# Exploring a minibinder interface with an SRPBCC domain protein

The target, an SRPBCC domain-containing protein from Bacillota: MDLIYEFFIHGEPEQIWNVIVSGQETKKVYFGSEIQSTFEIGSPVKYVGPGLDGPSTVHIHGKVLKYEPLKTFVHSYKGGNAYLGGDPRHKESRVSYTLDLIGSCTKLTLIHDHWSEGDPSYESTKKGWWMLLSSIKSLVETGKPLDFSLGLLHDYTE

The starting design, a 64-residue minibinder: MSKEEVKEKMEFLVEIAREYGNQSFVFVAMIILDDLRKKLPKEEFKEFVEELVRRYEEVIKEQQ

Predicted structure:
């Protein structure tokens, strides 16, 4: 089942776009991961940060499928082995970001589709997008990302 | 899973929090804790999480 999110953010499209495509900004909201890409169609996309394979673990990788600055970014999406242990049910999927200026705010639409059946990462990814997109909204509107760390730990104690 | 392996996971998580901050910590902690929950007896897992909370709170304090 496709994952579809619409967030309405007080900010200009340029502010939101910069958070999506700049490694220094994704580091603040993408769980410490920096996006690395030339954004040329067909070229690699990687999200890289500290993880099980060291400080430059590739957490997500894919290829650029569409790139229209300030409007649309689409890339394929697959979790790295450190994330999923090479589970054969986890296969390539697709992520699409779209920005629409609506009056005094910008709508950010995220679609994550082309899921393989039985993909073990589906539910955690669904939750992760809620956290990430909420953090983007906070970063753009207040200058600060959300900090989920202590809340996450508390959830595991119950 | 050996006691030494569990201790190594704790030290690794604390080091991630100290060196890279809360955003990296959240991601790595989720991966490691989900795995440990499957492999450890329930009481040992609870003790691990309680100790991790204490260690993480000290990291936060050191950085204020």
């Amino acid at each position: 089942m496709d994952l579809i999110y619409e967030f309405f953010i007080h900010g200009e499209p340029e502010q939101i776009w910069n958070v999506i495509v700049s490694g220094q900004e994704t580091k603040k909201v993408y769980f410490g991961s920096e996006i690395q890409s030339t954004f040329e169609i067909g070229s690699p996309v990687k999200y890289v940060g500290p993880g099980l394979d060291g400080p430059s673990t590739v957490h997500i990788h894919g290829k650029v499928l569409k790139y229209e600055p300030l409007k649309t970014f689409v890339h394929s999406y697959k979790g790295g082995n450190a994330y999923l242990g090479g589970d054969p049910r986890h296969k390539e999927s697709r992520v699409s970001y779209t920005l629409d200026l609506i009056g005094s705010c910008t709508k950010l639409t995220l679609i994550h589709d082309h899921w393989s059946e039985g993909d073990p990462s589906y539910e955690s990814t669904k939750k992760g997008w809620w956290m990430l997109l909420s953090s983007i909204k906070s970063l753009v509107e207040t200058g600060k990302p959300l900090d989920f760390s202590l809340g996450l730990l508390h959830d595991y104690t119950e | 899973m050996s006691k030494e392996e569990v201790k190594e996971k704790m030290e690794f998580l604390v080091e991630i929090a100290r060196e890279y901050g809360n955003q990296s910590f959240v991601f790595v902690a989720m991966i490691i804790l989900d795995d440990l929950r499957k492999k450890l007896p329930k009481e040992e897992f609870k003790e691990f999480v309680e100790e991790l909370v204490r260690r993480y709170e000290e990291v936060i304090k050191e950085q204020q």

The site is built mostly from helices and loops. The binder's second and third helices lie against the target's stretch from Leu146 to Thr157, and its first and second helices meet the target loop at Pro50 to Leu52. The second helix also reaches target Phe31 and His59.

All structures and effects described here come from computation, not from experiment. Each step modifies the working design, the best one found so far.

## Around target Phe31 and the Pro50 loop

What does valine in place of Ile32 do in the binder's second helix? It is predicted to be harmless, with no clear gain. Isoleucine rests against target Leu52, whereas the shorter valine only grazes it, and the backbone hydrogen bond between binder Met30 and target Tyr156 disappears. Neither contact seems decisive here, and the working design keeps Ile32.

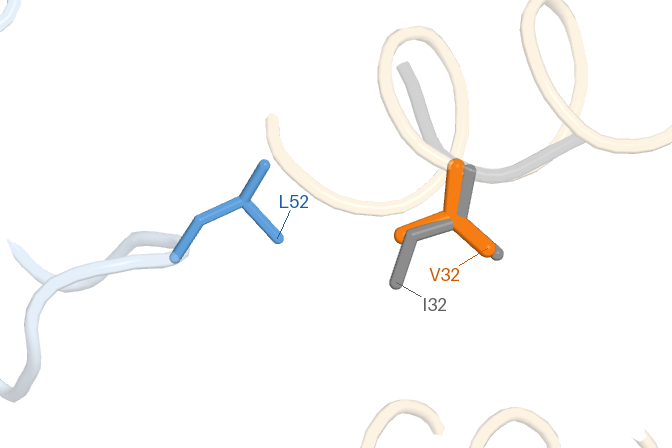
Valine (orange) in place of binder Ile32 (gray), with target Leu52 (blue). Each close-up shows one of several predicted models, with close polar atoms joined by dashes; the description keeps to bonds found in a majority of the models.

How does the same helix respond to glycine in place of Phe27? This mutation is predicted to boost binding. The phenyl ring lies against target Phe31 and His59, while glycine hardly reaches Phe31. A few contacts elsewhere are lost, but binder Met30 gains packing against target Phe31 and Met131. Removing the ring may let the helix settle more favorably. Gly27 enters the working design.

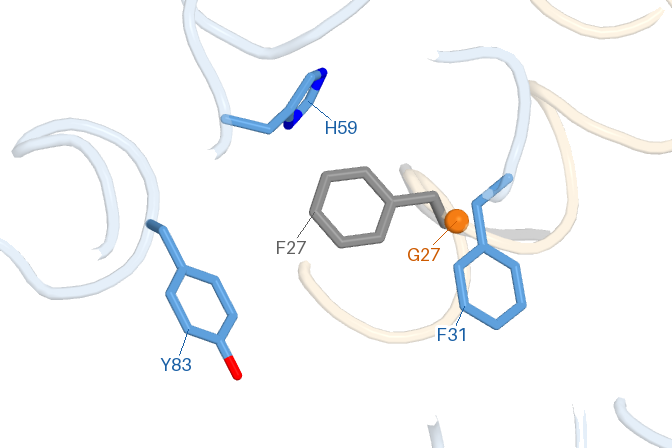
Glycine in place of binder Phe27, with target Phe31, His59 and Tyr83.

What about proline in place of Phe12 together with glutamate in place of Ile16, both in the binder's first helix? The pair is predicted to be very harmful. Beforehand, Phe12 covers target Gly51 and Leu52, and Ile16 brushes Pro50. Afterward, the binder cannot be placed reliably. Proline could disrupt the helix, and glutamate puts a charge where a hydrophobic group was, but this step cannot separate their effects. Both are discarded.

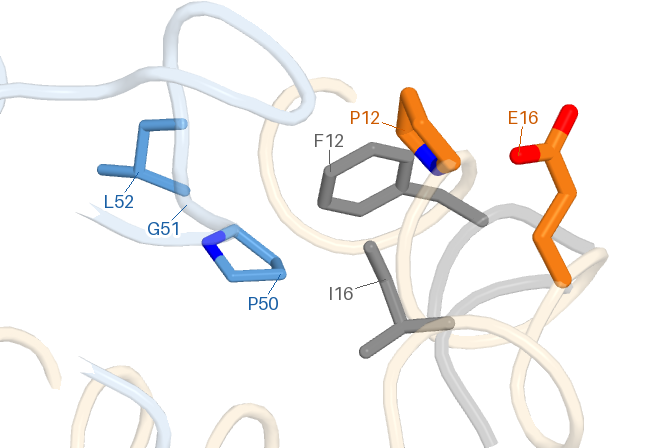
Proline and glutamate in place of binder Phe12 and Ile16, with target Pro50, Gly51 and Leu52.

What follows from tryptophan in place of Met30 in the binder's second helix, plus tyrosine in place of Glu51 in its third? Together they are predicted to be helpful. Tryptophan keeps methionine's contacts with target Phe31, Met131 and Leu152, extends to Ser124, Lys127 and Gly128, and restores the backbone hydrogen bond to Tyr156. Position 51 has no lasting contact with the target in either form. The broad indole ring is a tempting explanation, but the gain belongs to the pair, and both are carried forward.

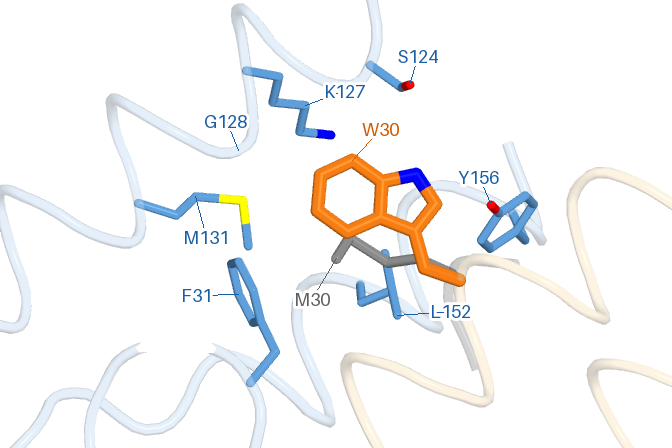
Tryptophan in place of binder Met30, with target Phe31, Ser124, Lys127, Gly128, Met131, Leu152 and Tyr156.

How does the binder fare with only proline in place of Ile16? The mutation is predicted to diminish binding sharply. Isoleucine makes just a glancing contact with target Pro50, yet the variant has no dependable bound arrangement. Proline lacks the amide hydrogen needed for helical hydrogen bonding, so damage to the first helix is the likelier cause. Ile16 stays.

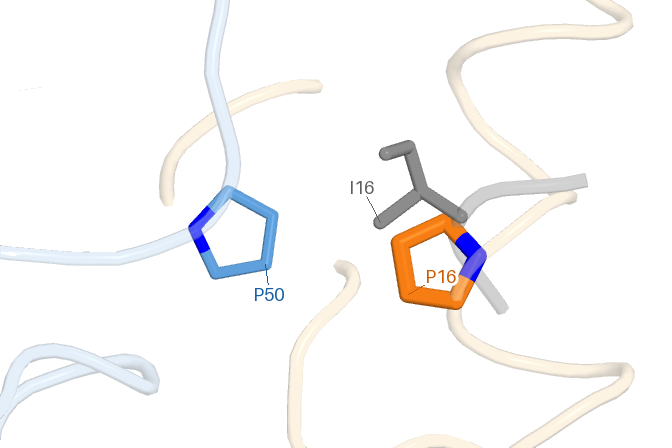
Proline in place of binder Ile16, overlaid on the earlier design's pose beside target Pro50.

## Along target Ser149 to Leu153, and across at Leu52

What is the effect of aspartate in place of Leu52 in the binder's third helix? It is predicted to be severely harmful. The binder's leucine sits against target Leu153, and with aspartate the placement of the binder becomes uncertain. Burying a carboxylate among hydrophobic groups is costly, which could upset the interface or the binder's own fold. Leucine is retained.

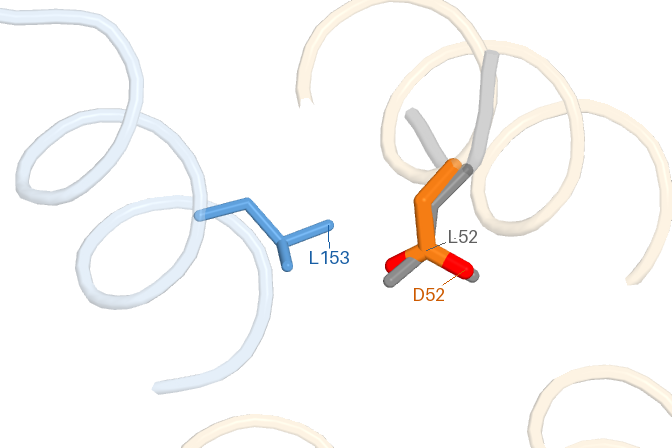
Aspartate in place of binder Leu52, overlaid on the earlier design's pose beside target Leu153.

Farther along that helix, what does lysine in place of Glu57 do? The charge reversal is predicted to be harmless. Glutamate skims target Leu150, while lysine lies against it, perhaps using its long hydrocarbon stem. The closer contact brings no clear advantage, so Glu57 remains.

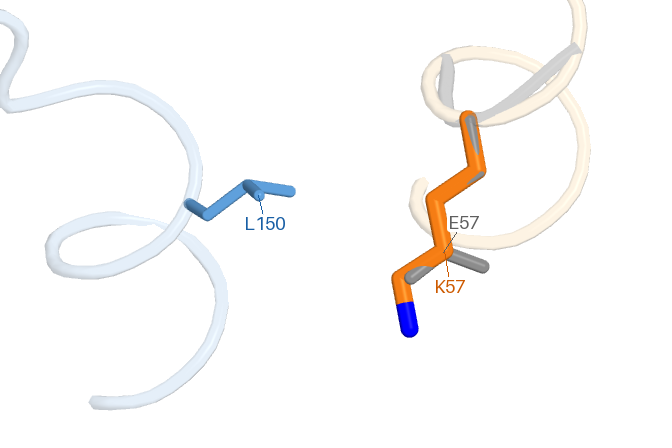
Lysine in place of binder Glu57, with target Leu150.

How does valine in place of Ile32 behave now that the binder carries Gly27, Trp30 and Tyr51? It is again predicted to be harmless. Contact with target Leu52 fades as before, which suggests that close packing there matters little in either background. The working design is unchanged.

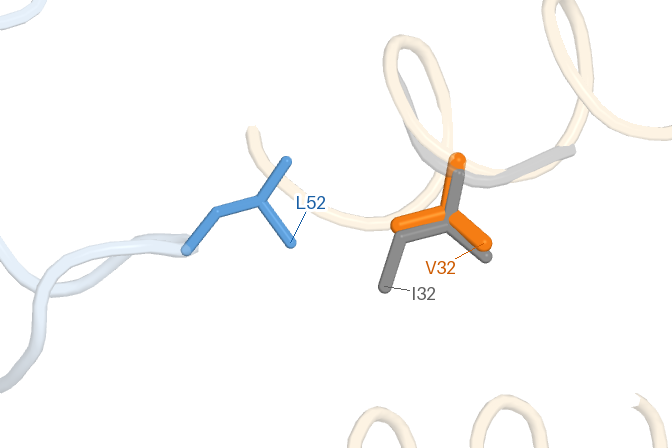
Valine in place of binder Ile32, beside target Leu52.

What happens with glutamine in place of Ala29 in the binder's second helix? This step is predicted to diminish binding. Alanine lightly touches target Leu152, whereas glutamine presses against Leu153. Contacts appear elsewhere too, but binder Trp30 loses its backbone hydrogen bond to target Tyr156. The longer side chain may nudge the helix out of position, and it is not adopted.

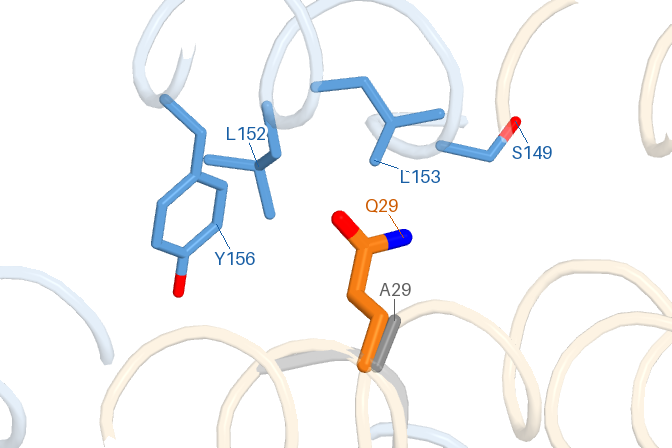
Glutamine in place of binder Ala29, with target Ser149, Leu152, Leu153 and Tyr156.

One turn earlier, what does isoleucine in place of Phe25 do? It is predicted to be strongly harmful. Phenylalanine lies across target Ser149 and Leu153, both of which isoleucine scarcely reaches. Neighboring contacts shift as well, with binder Val26 trading target Phe148 for Leu152. Hydrophobicity alone appears insufficient without the ring's reach and flat shape. Phe25 stays.

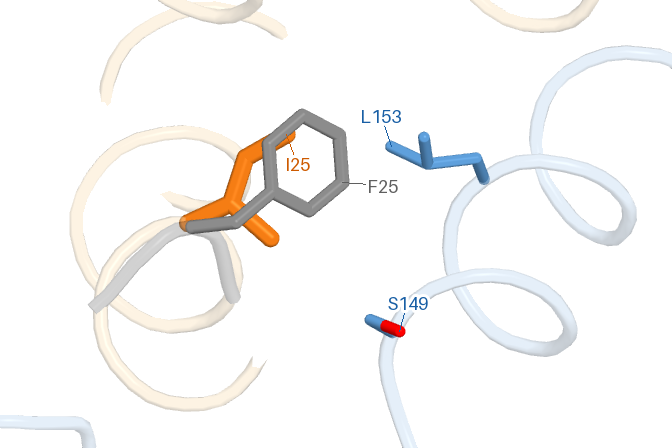
Isoleucine in place of binder Phe25, with target Ser149 and Leu153.

How does the binder take tyrosine in place of Ala29? The mutation is predicted to be harmful. Where alanine only brushes target Leu152, tyrosine contacts Ser149, Leu152, Leu153 and Tyr156 and hydrogen-bonds to the backbones of Ser149 and Leu153. However, binder Val26, Trp30 and Tyr56 lose their packing against target Phe148, Ser124 and Leu153, respectively. Taken with glutamine, this suggests that larger residues here gain contacts at the expense of the surrounding fit. Alanine is kept.

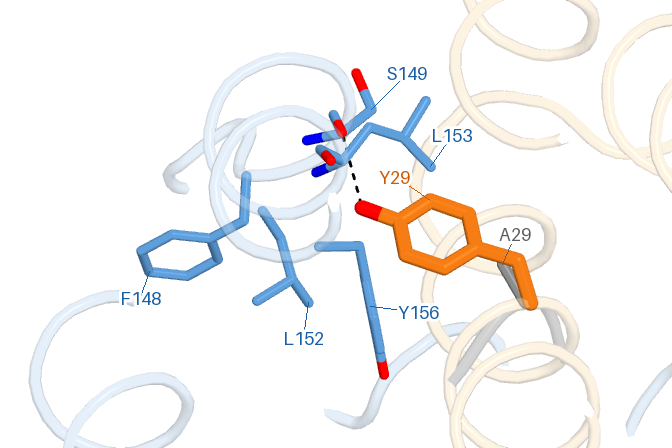
Tyrosine in place of binder Ala29, with target Phe148, Ser149, Leu152, Leu153 and Tyr156.

## Near target His154, Tyr156 and Met131

What comes of isoleucine in place of Val53 in the binder's third helix? It is predicted to boost binding. Valine contacts target Leu153, and isoleucine keeps that contact while reaching His154. One additional carbon seems to extend the packing without disturbing its neighbors. Ile53 joins the working design.

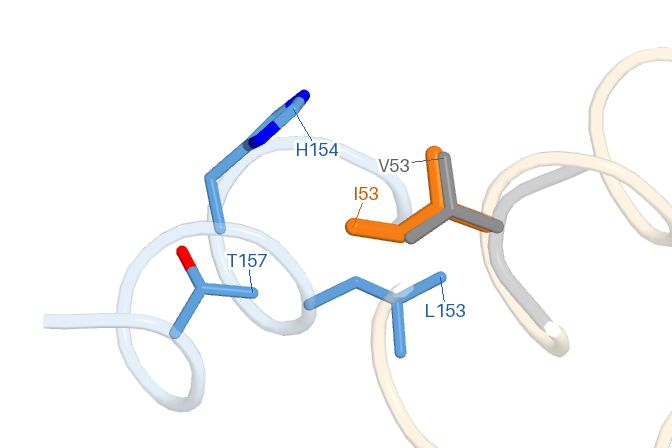
Isoleucine in place of binder Val53, with target Leu153, His154 and Thr157.

Back in the binder's first helix, what does leucine in place of Ile16 do? It is predicted to be harmless. A faint contact with target Pro50 gives way to one with Gly51, and binder Gln23 picks up target Phe31. Unlike proline, leucine suits a helix, consistent with a mainly structural role for this position. With no clear gain, Ile16 remains.

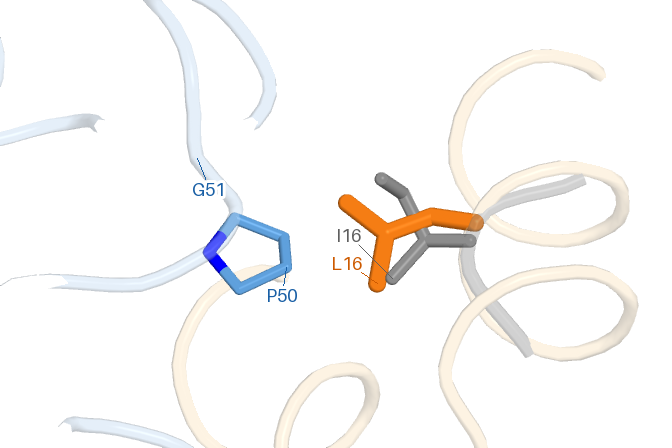
Leucine in place of binder Ile16, with target Pro50 and Gly51.

What does isoleucine in place of Trp30 mean for the binder's second helix? This too is predicted to be harmless. Of tryptophan's broad footprint on the target, only the contact with Leu152 survives, and the backbone hydrogen bond to Tyr156 is gone. The contacts do not explain why so little changes. The working design keeps Trp30.

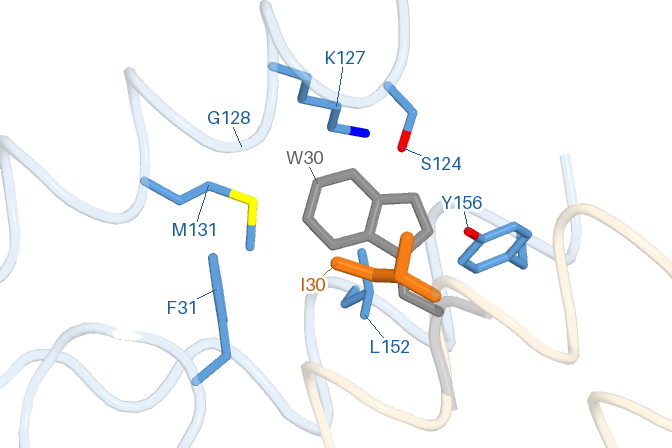
Isoleucine in place of binder Trp30, with target Phe31, Ser124, Lys127, Gly128, Met131, Leu152 and Tyr156.

A turn farther along, how does tryptophan in place of Leu33 fare? It is predicted to diminish binding greatly. Leucine rests on target Tyr156, and tryptophan adds Leu153. But binder Trp30 and Asp34 both lose their hydrogen bonds to Tyr156, and Trp30 parts from target Phe31. The bulky ring probably crowds the arrangement around Tyr156, so Leu33 stays.

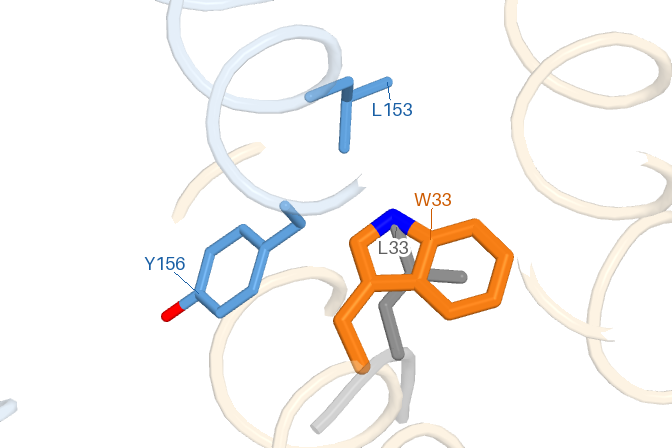
Tryptophan in place of binder Leu33, with target Leu153 and Tyr156.

What about methionine in place of Trp30, restoring the binder's original residue? The reversal is predicted to be harmless. Methionine holds on to target Phe31, Met131 and Leu152 but gives up Ser124, Lys127, Gly128 and the hydrogen bond to Tyr156. Tryptophan thus has no clear advantage in this background. Tyr51 may have contributed to the earlier joint gain, though it is never tested alone and its contacts offer no explanation. Trp30 is retained.

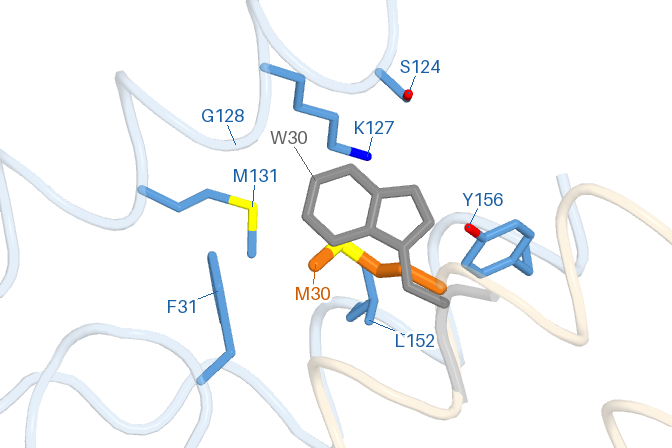
Methionine in place of binder Trp30, with target Phe31, Ser124, Lys127, Gly128, Met131, Leu152 and Tyr156.

## The whole interface

The best design carries Gly27, Trp30, Tyr51 and Ile53. Its interface is modelled with confidence, and these mutations together are predicted to boost binding greatly over the start.

Its sequence: MSKEEVKEKMEFLVEIAREYGNQSFVGVAWIILDDLRKKLPKEEFKEFVEYLIRRYEEVIKEQQ

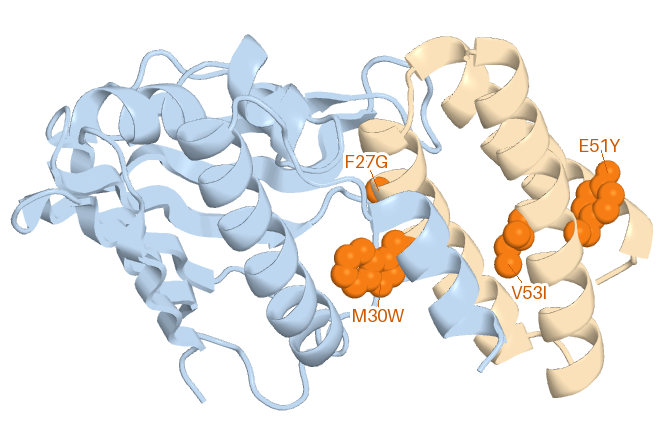
The final complex, with the target pale blue, the binder pale orange and the side chains that differ from the start as orange spheres.

The predictions favor a hydrophobic surface around target Leu153, supplied by binder Phe25, Leu52, Ile53 and Tyr56. They prefer the aromatic ring to isoleucine at 25, leucine to aspartate at 52, and isoleucine to valine at 53. At target Tyr156, they favor the moderate size of binder Leu33, with Asp34 hydrogen-bonding alongside. Binder Asn22, Gln23 and Tyr56 make modelled hydrogen bonds to target Asp147, the Leu146 backbone and Ser149, respectively, although no step mutates these residues or Asp34.

Small residues are favored at binder positions 27 and 29. Position 30 accepts tryptophan, methionine or isoleucine about equally, and positions 16, 32 and 57 tolerate leucine, valine and lysine, respectively. The predictions argue against proline in the first helix, a negative charge at 52, and added bulk at 29 or 33, even when that bulk makes new contacts.